The target was a DUF6916 domain-containing protein from Oceanospirillaceae.

Target sequence: MSALLGSKVAVFDSAENSVQLSVVSVEKSPIDGDDWEGFAVLFNGDESFRIPQGSYRAVHDSFGQEEIFITAHGPTEYQTVISRKR

Starting nanobody (VHH) binder, numbered sequentially along the chain: QVQLQESGGGLVQPGGSLRLSCAASGFTVSSYYMSWVRQAPGEGREWVSDITAGDGSTFYADSVKGRFTIARDNVKNTLYLLMDSLKSDDTAVYYCARFKPGSIVGPTTGPDHWGQGTQVTVSS

None of these binders was made or assayed, and all structures and effects on binding are predictions.

The first variant carried G106T+P111F in the binder's CDR3. G106 had lightly touched target S48 and F49, while P111 had no stable contact. With both edits in place, predicted binding rose, and the variant became the parent sequence for further edits. T106 only grazed target S48, and F111 made no lasting contact. Elsewhere, binder Y33 gained packing and a backbone hydrogen bond with target Q53, and binder D62 approached the like-charged target E47. The benefit may have come from a changed loop conformation, but could not be assigned to either edit.

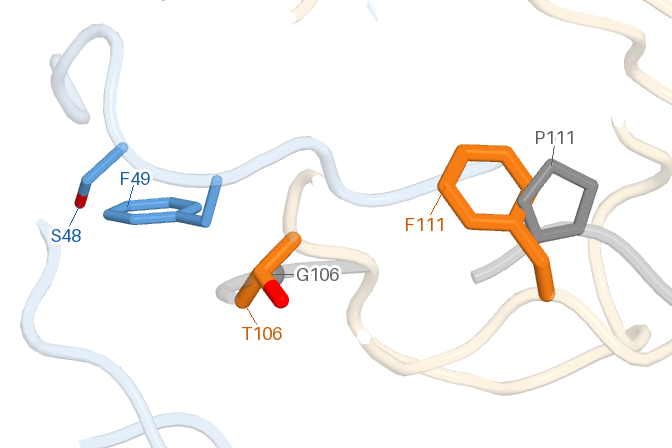
G106T+P111F beside target S48 and F49, with old side chains in gray, new ones in orange and target residues in blue. The close-ups each come from a single predicted structure, whose polar contacts are dashed; only those that persist from model to model count as bonds in the text.

T52D+P101H changed one residue each in CDR2 and CDR3, neither in steady contact with the target. Computed affinity after these edits stood below that of the parent sequence, which was retained. D52 brushed target Q53, H101 found no partner, and binder Y33 lost its interactions with target Q53. The edits may have disturbed neighboring binder residues while adding little themselves.

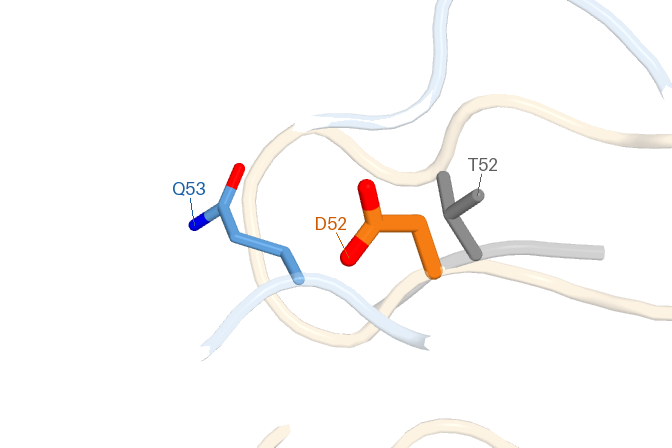
T52D shown with target Q53.

F99A shortened a CDR3 side chain that had packed against target R50 and P52. In this variant, predicted recognition of the target was greatly improved, and the edit was carried forward. A99 scarcely reached target P52, but binder W47 gained a hydrogen bond to the backbone of target E47 and packing on target F49. Binder I104 exchanged target F12 for I51, and binder Y33 released target Q53. Removing the bulky ring plausibly let the surrounding interface settle into a better fit.

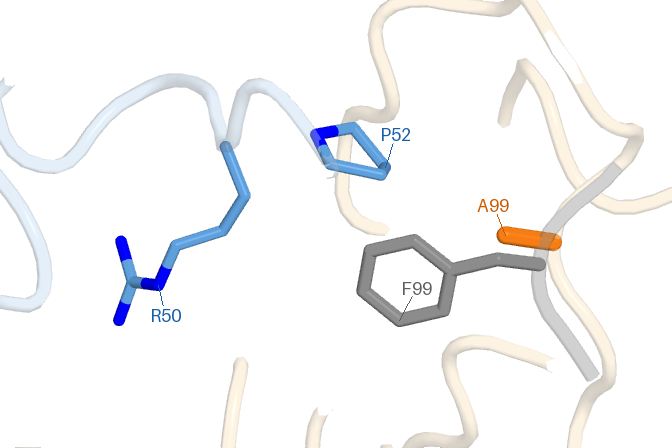
F99A with target R50 and P52.

G102N+T106I altered a CDR3 glycine whose backbone had hydrogen-bonded to that of target S14, and the threonine bordering target S48 and F49. With the pair in place, modelled binding fell sharply, and it was discarded. N102 made only glancing contacts with target D13, S14 and Q53 through Y56, while I106 remained peripheral. Binder I104 lost its packing on target F49 and I51. Glycine may allow a close backbone approach that a side chain obstructs, although the edits were not separated.

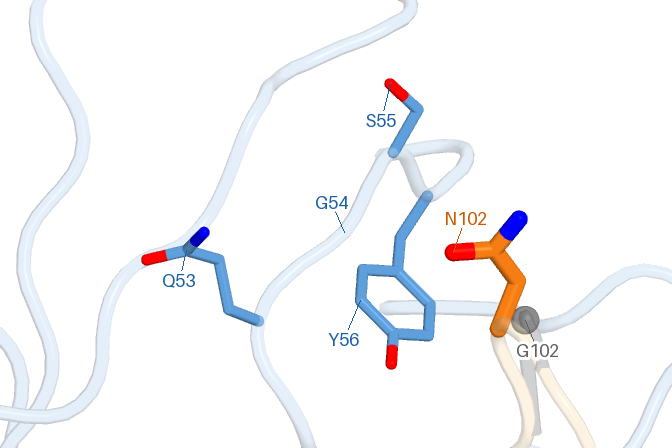
G102N near target Q53, G54, S55 and Y56.

S57R replaced a CDR2 serine that had no persistent target contact. Predicted affinity afterward stood about level with that of the parent sequence, which stayed unchanged. R57 formed a hydrogen bond to the backbone of target A72. The cost of ordering and desolvating a long, charged side chain may have offset that bond.

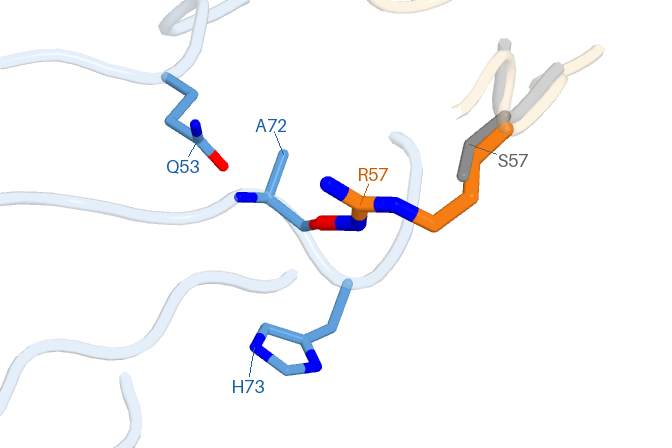
S57R with target Q53, A72 and H73.

I104W+P107E again modified CDR3. I104 had packed against target V11, D13, V19, F49, I51 and Y56, with a backbone hydrogen bond to D13, while P107 had skimmed target S48. Computed recognition in this variant was far poorer than in the parent sequence, and neither edit was kept. W104 contacted target F12, N17 and S18 but lost target F49 and the D13 bond, and E107 had no stable contact. The largely hydrophobic site probably accommodated isoleucine better than a broad indole, though the glutamate may also have contributed.

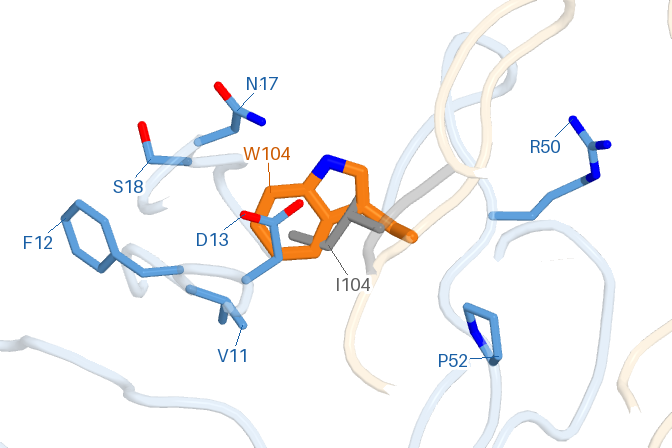
I104W among target V11, F12, D13, N17, S18, R50 and P52.

F59Y+I104Q changed the same isoleucine together with a CDR2 phenylalanine that had rested on target A72, G74 and P75. With these edits in place, predicted binding dropped steeply, and the parent sequence was retained. The complex could not be modelled reliably, so no new contacts were assigned. A polar amide would be expected to suit the hydrophobic site poorly, but the effect of the tyrosine hydroxyl remained unknown.

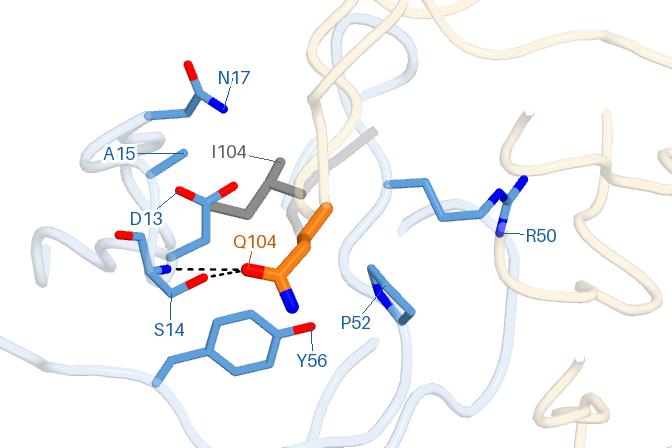
I104Q with target D13, S14, A15, N17, R50, P52 and Y56.

I104M+V105D replaced the isoleucine and its neighbor, a valine that had packed on target R50 and shared a backbone-to-backbone hydrogen bond with it. Computed affinity after the edits stood far below that of the parent sequence, and they were dropped. No dependable binding geometry emerged. Methionine is more flexible than isoleucine, and aspartate lacks valine's nonpolar surface, so packing may have suffered despite the nearby positive charge of target R50.

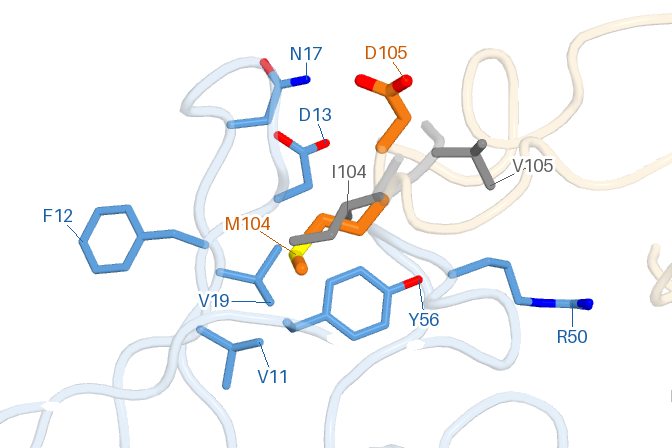
I104M+V105D with target V11, F12, D13, N17, V19, R50 and Y56.

I104F+V105W put aromatic rings at the same two binder positions, facing the hydrophobic site and target R50. In this variant, predicted recognition was much poorer than in the parent sequence, which was kept. The binder's placement was again uncertain. Hydrophobicity alone appeared insufficient, and the compact, branched shapes of isoleucine and valine probably mattered.

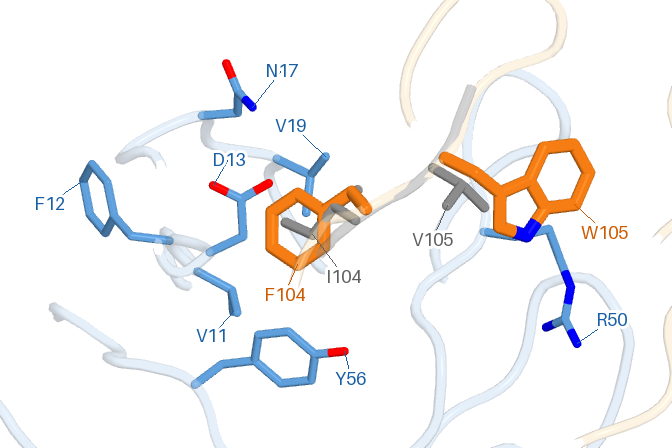
I104F+V105W beside target V11, F12, D13, N17, V19, R50 and Y56.

S57R+P107N combined the earlier CDR2 edit with one in CDR3. S57 had lacked a steady partner, and P107 had only brushed target S48. With both in place, modelled binding rose, and this variant became the parent sequence. R57 again bonded to the backbone of target A72, and N107 lightly touched target S48 and R50. Binder W47 traded its hydrogen bond to target E47 and contact with F49 for packing on target E47 and P75, while binder D62 gained a backbone hydrogen bond with target E47. Because S57R alone had been neutral, P107N likely supplied the benefit, perhaps by relaxing the backbone constraint of proline.

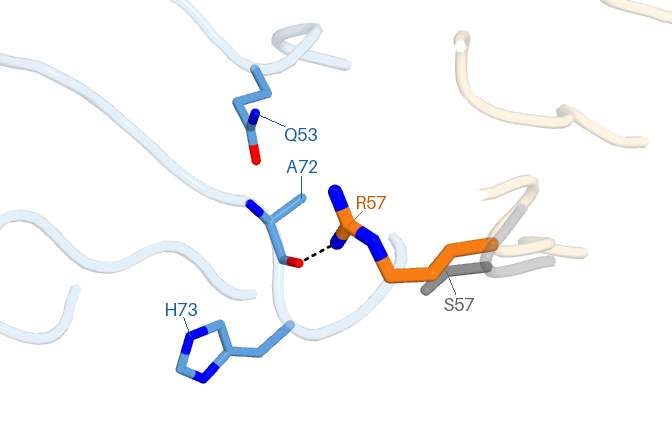
S57R, one edit of the pair, near target Q53, A72 and H73.

T106E+N107Q changed adjacent CDR3 residues in light contact with target S48 and R50, and in the case of T106 also target F49. Predicted affinity afterward stood far below that of the parent sequence, and the pair was rejected. E106 packed on target F49 and Q107 remained marginal, while binder W47 and D62 lost their packing and hydrogen bond with target E47. An added negative charge may have been unfavorable beside an aromatic ring on a loop that already carried a glutamate.

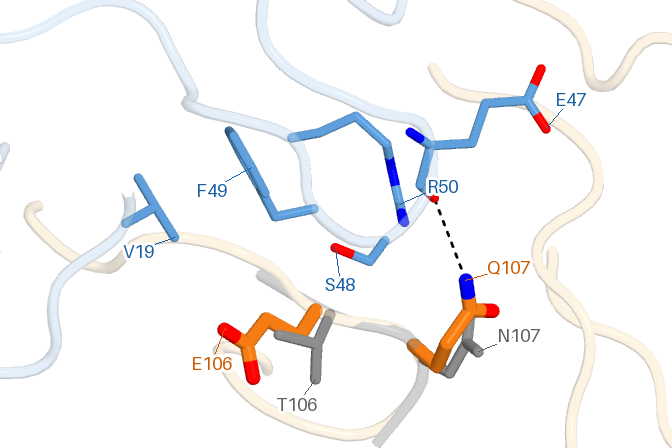
T106E+N107Q with target V19, E47, S48, F49 and R50.

S103T+T106L altered that threonine along with a CDR3 serine that had grazed target D13, P52 and Y56. Computed recognition in the variant was far poorer, leaving the parent sequence unchanged. T103 stayed in loose contact, whereas L106 packed on target N17, away from the threonine's partners. The backbone-to-backbone bond between binder G102 and target S14 disappeared, as did packing and hydrogen bonding with target E47. The extra bulk of either edit may have displaced CDR3.

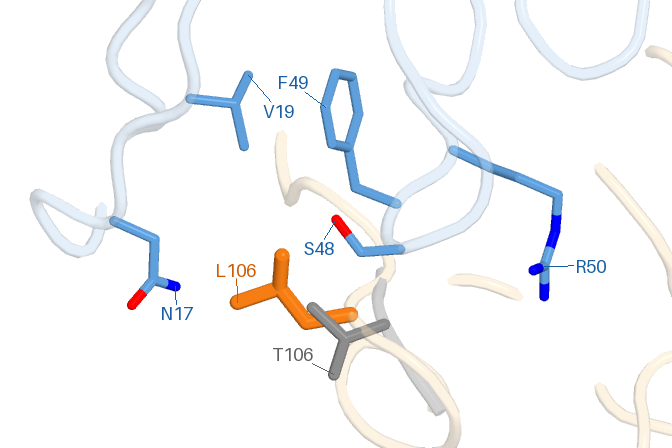
T106L with target N17, V19, S48, F49 and R50.

D50E+I104F lengthened a CDR2 aspartate that had formed a salt bridge with target R50 and enlarged the isoleucine in the hydrophobic site. With both edits in place, predicted binding fell heavily, and neither was adopted. E50 preserved the salt bridge. F104 kept the bond to target D13 but, like tryptophan, contacted target F12, N17 and S18 and lost F49. Binder Y33 regained target Q53, while interactions with target E47 were lost. The larger residues probably shifted the binder's seating, although their separate effects were unresolved.

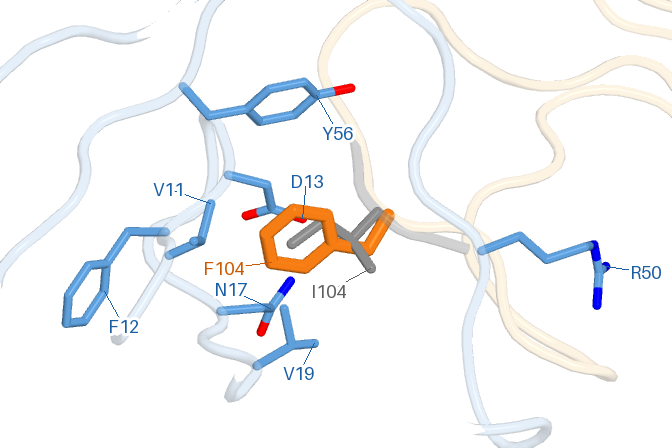
I104F among target V11, F12, D13, N17, V19, R50 and Y56.

D50Q alone removed the binder's charge from the salt bridge with target R50. Modelled affinity after this edit stood far below that of the parent sequence, so the aspartate was kept. Q50 made only slight contact with the arginine, and hydrogen bonds from binder D62 to target E47 and from binder G102 to target S14 were lost. The charge pair appeared to be an anchor that a neutral amide could not replace.

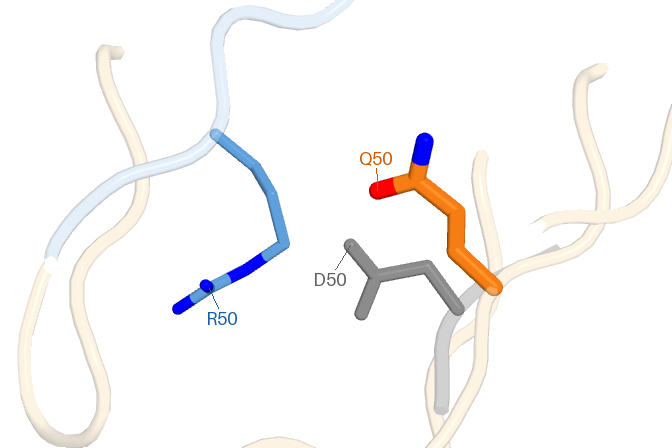
Binder edit D50Q opposite target R50.

R57S reverted the arginine that had hydrogen-bonded to the backbone of target A72. In this variant, predicted recognition was about equal to that of the parent sequence, which retained R57. The serine made no stable contact. This agreed with the neutral forward edit and supported P107N as the source of the earlier paired gain.

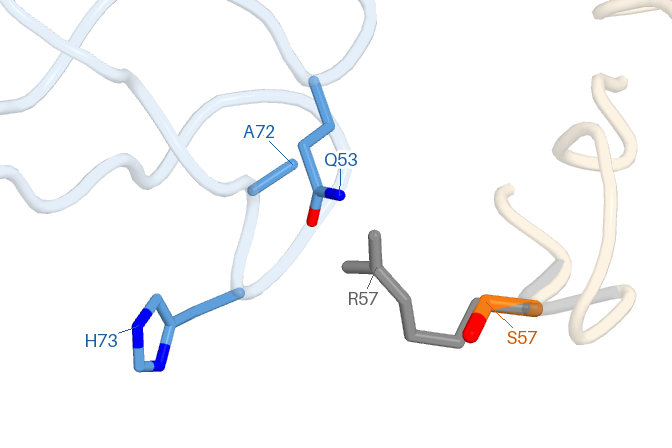
R57S with target Q53, A72 and H73.

T106E, now on its own, replaced the threonine lying loosely against target S48, F49 and R50. With it in place, computed binding fell sharply, and the edit was discarded. E106 again packed on target F49, while binder W47 lost target E47 and P75 and binder D62 lost its hydrogen bond. Glutamate was thus sufficient for a large predicted loss without N107Q. Since the isoleucine and leucine variants had also fared badly, albeit with second edits, size may have mattered here as well as charge.

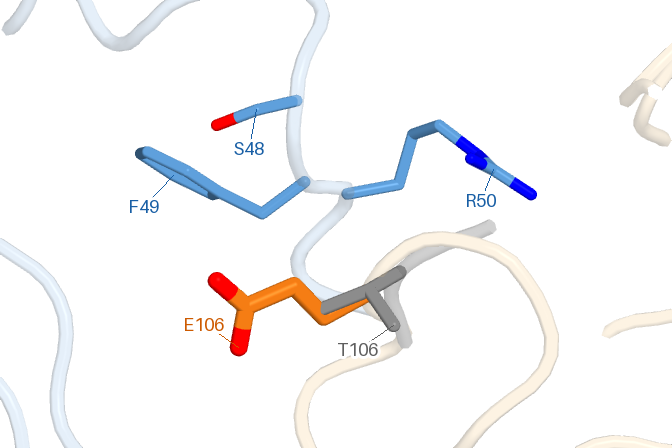
T106E beside target S48, F49 and R50.

F59V+G102H replaced the ring lying on target A72, G74 and P75 and the glycine hydrogen-bonded to target S14. Predicted affinity after the edits stood below that of the parent sequence, and they were not carried forward. V59 reached only target P75. H102 lost the bonds to target S14 and made weak contacts much like those of asparagine. Either the reduced packing surface or crowding at the former glycine could have explained the decline.

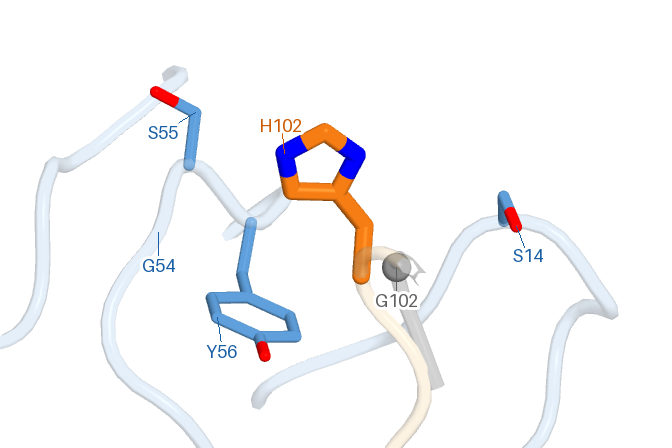
G102H near target S14, G54, S55 and Y56.

V105A trimmed the valine that had both packed on target R50 and bonded to its backbone. In this variant, modelled recognition was far poorer than in the parent sequence, and the valine was retained. A105 kept the hydrogen bond but lost the packing, and binder W47 and D62 lost their packing and bond with target E47. The valine's methyl groups probably helped seat CDR3 against the arginine in a way the backbone bond alone could not.

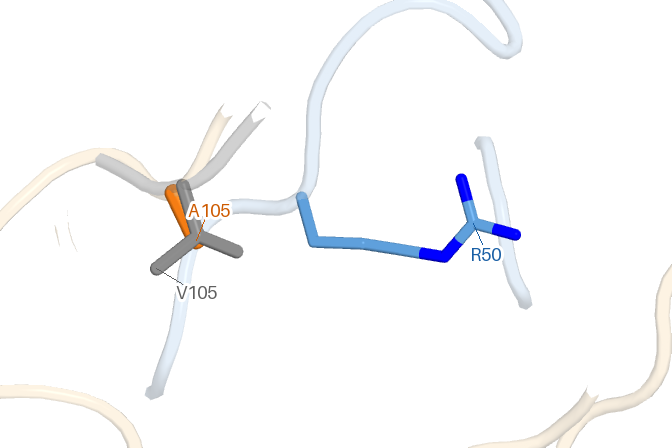
V105A with target R50.

The best design overall carried S57R+F99A+G106T+P107N+P111F. It was predicted to bind far better than the starting nanobody, and its interface was modelled with confidence.

Final sequence: QVQLQESGGGLVQPGGSLRLSCAASGFTVSSYYMSWVRQAPGEGREWVSDITAGDGRTFYADSVKGRFTIARDNVKNTLYLLMDSLKSDDTAVYYCARAKPGSIVTNTTGFDHWGQGTQVTVSS

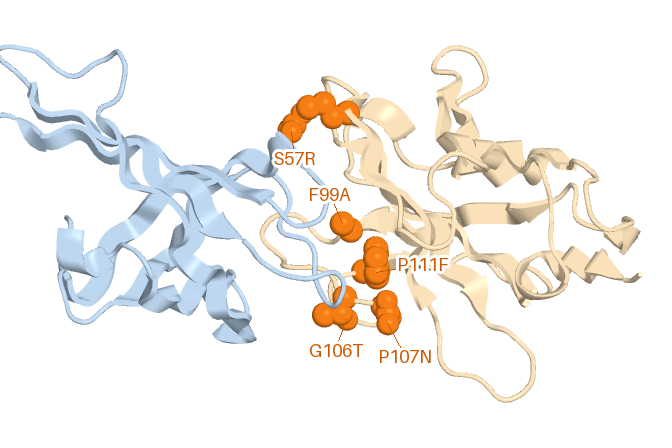
The final complex, with the target in pale blue, the binder in pale orange and side chains that differ from the start as orange spheres.

Taken together, the predictions favored a binder that held target R50 through both a salt bridge from D50 and the packing and backbone bond of V105. They also favored a branched aliphatic residue, I104, against target V19, F49, I51 and Y56, with its backbone bonded to target D13. Supporting contacts came from binder G102 at target S14, and from the aromatic binder residues F59 on target A72, G74 and P75, W47 on target E47, R50 and P75, and Y33 on target P52.

Around this core, the predictions preferred a small alanine at binder position 99, threonine at 106 and asparagine at 107. Serine and arginine served about equally at 57, and the contribution of F111 was not isolated. The clearest changes to avoid were neutralizing D50, shortening V105 and placing glutamate at 106. Aromatic, polar or flexible replacements for I104, side chains at 102 and larger hydrophobic residues at 106 also appeared unfavorable, although that evidence came only from paired edits.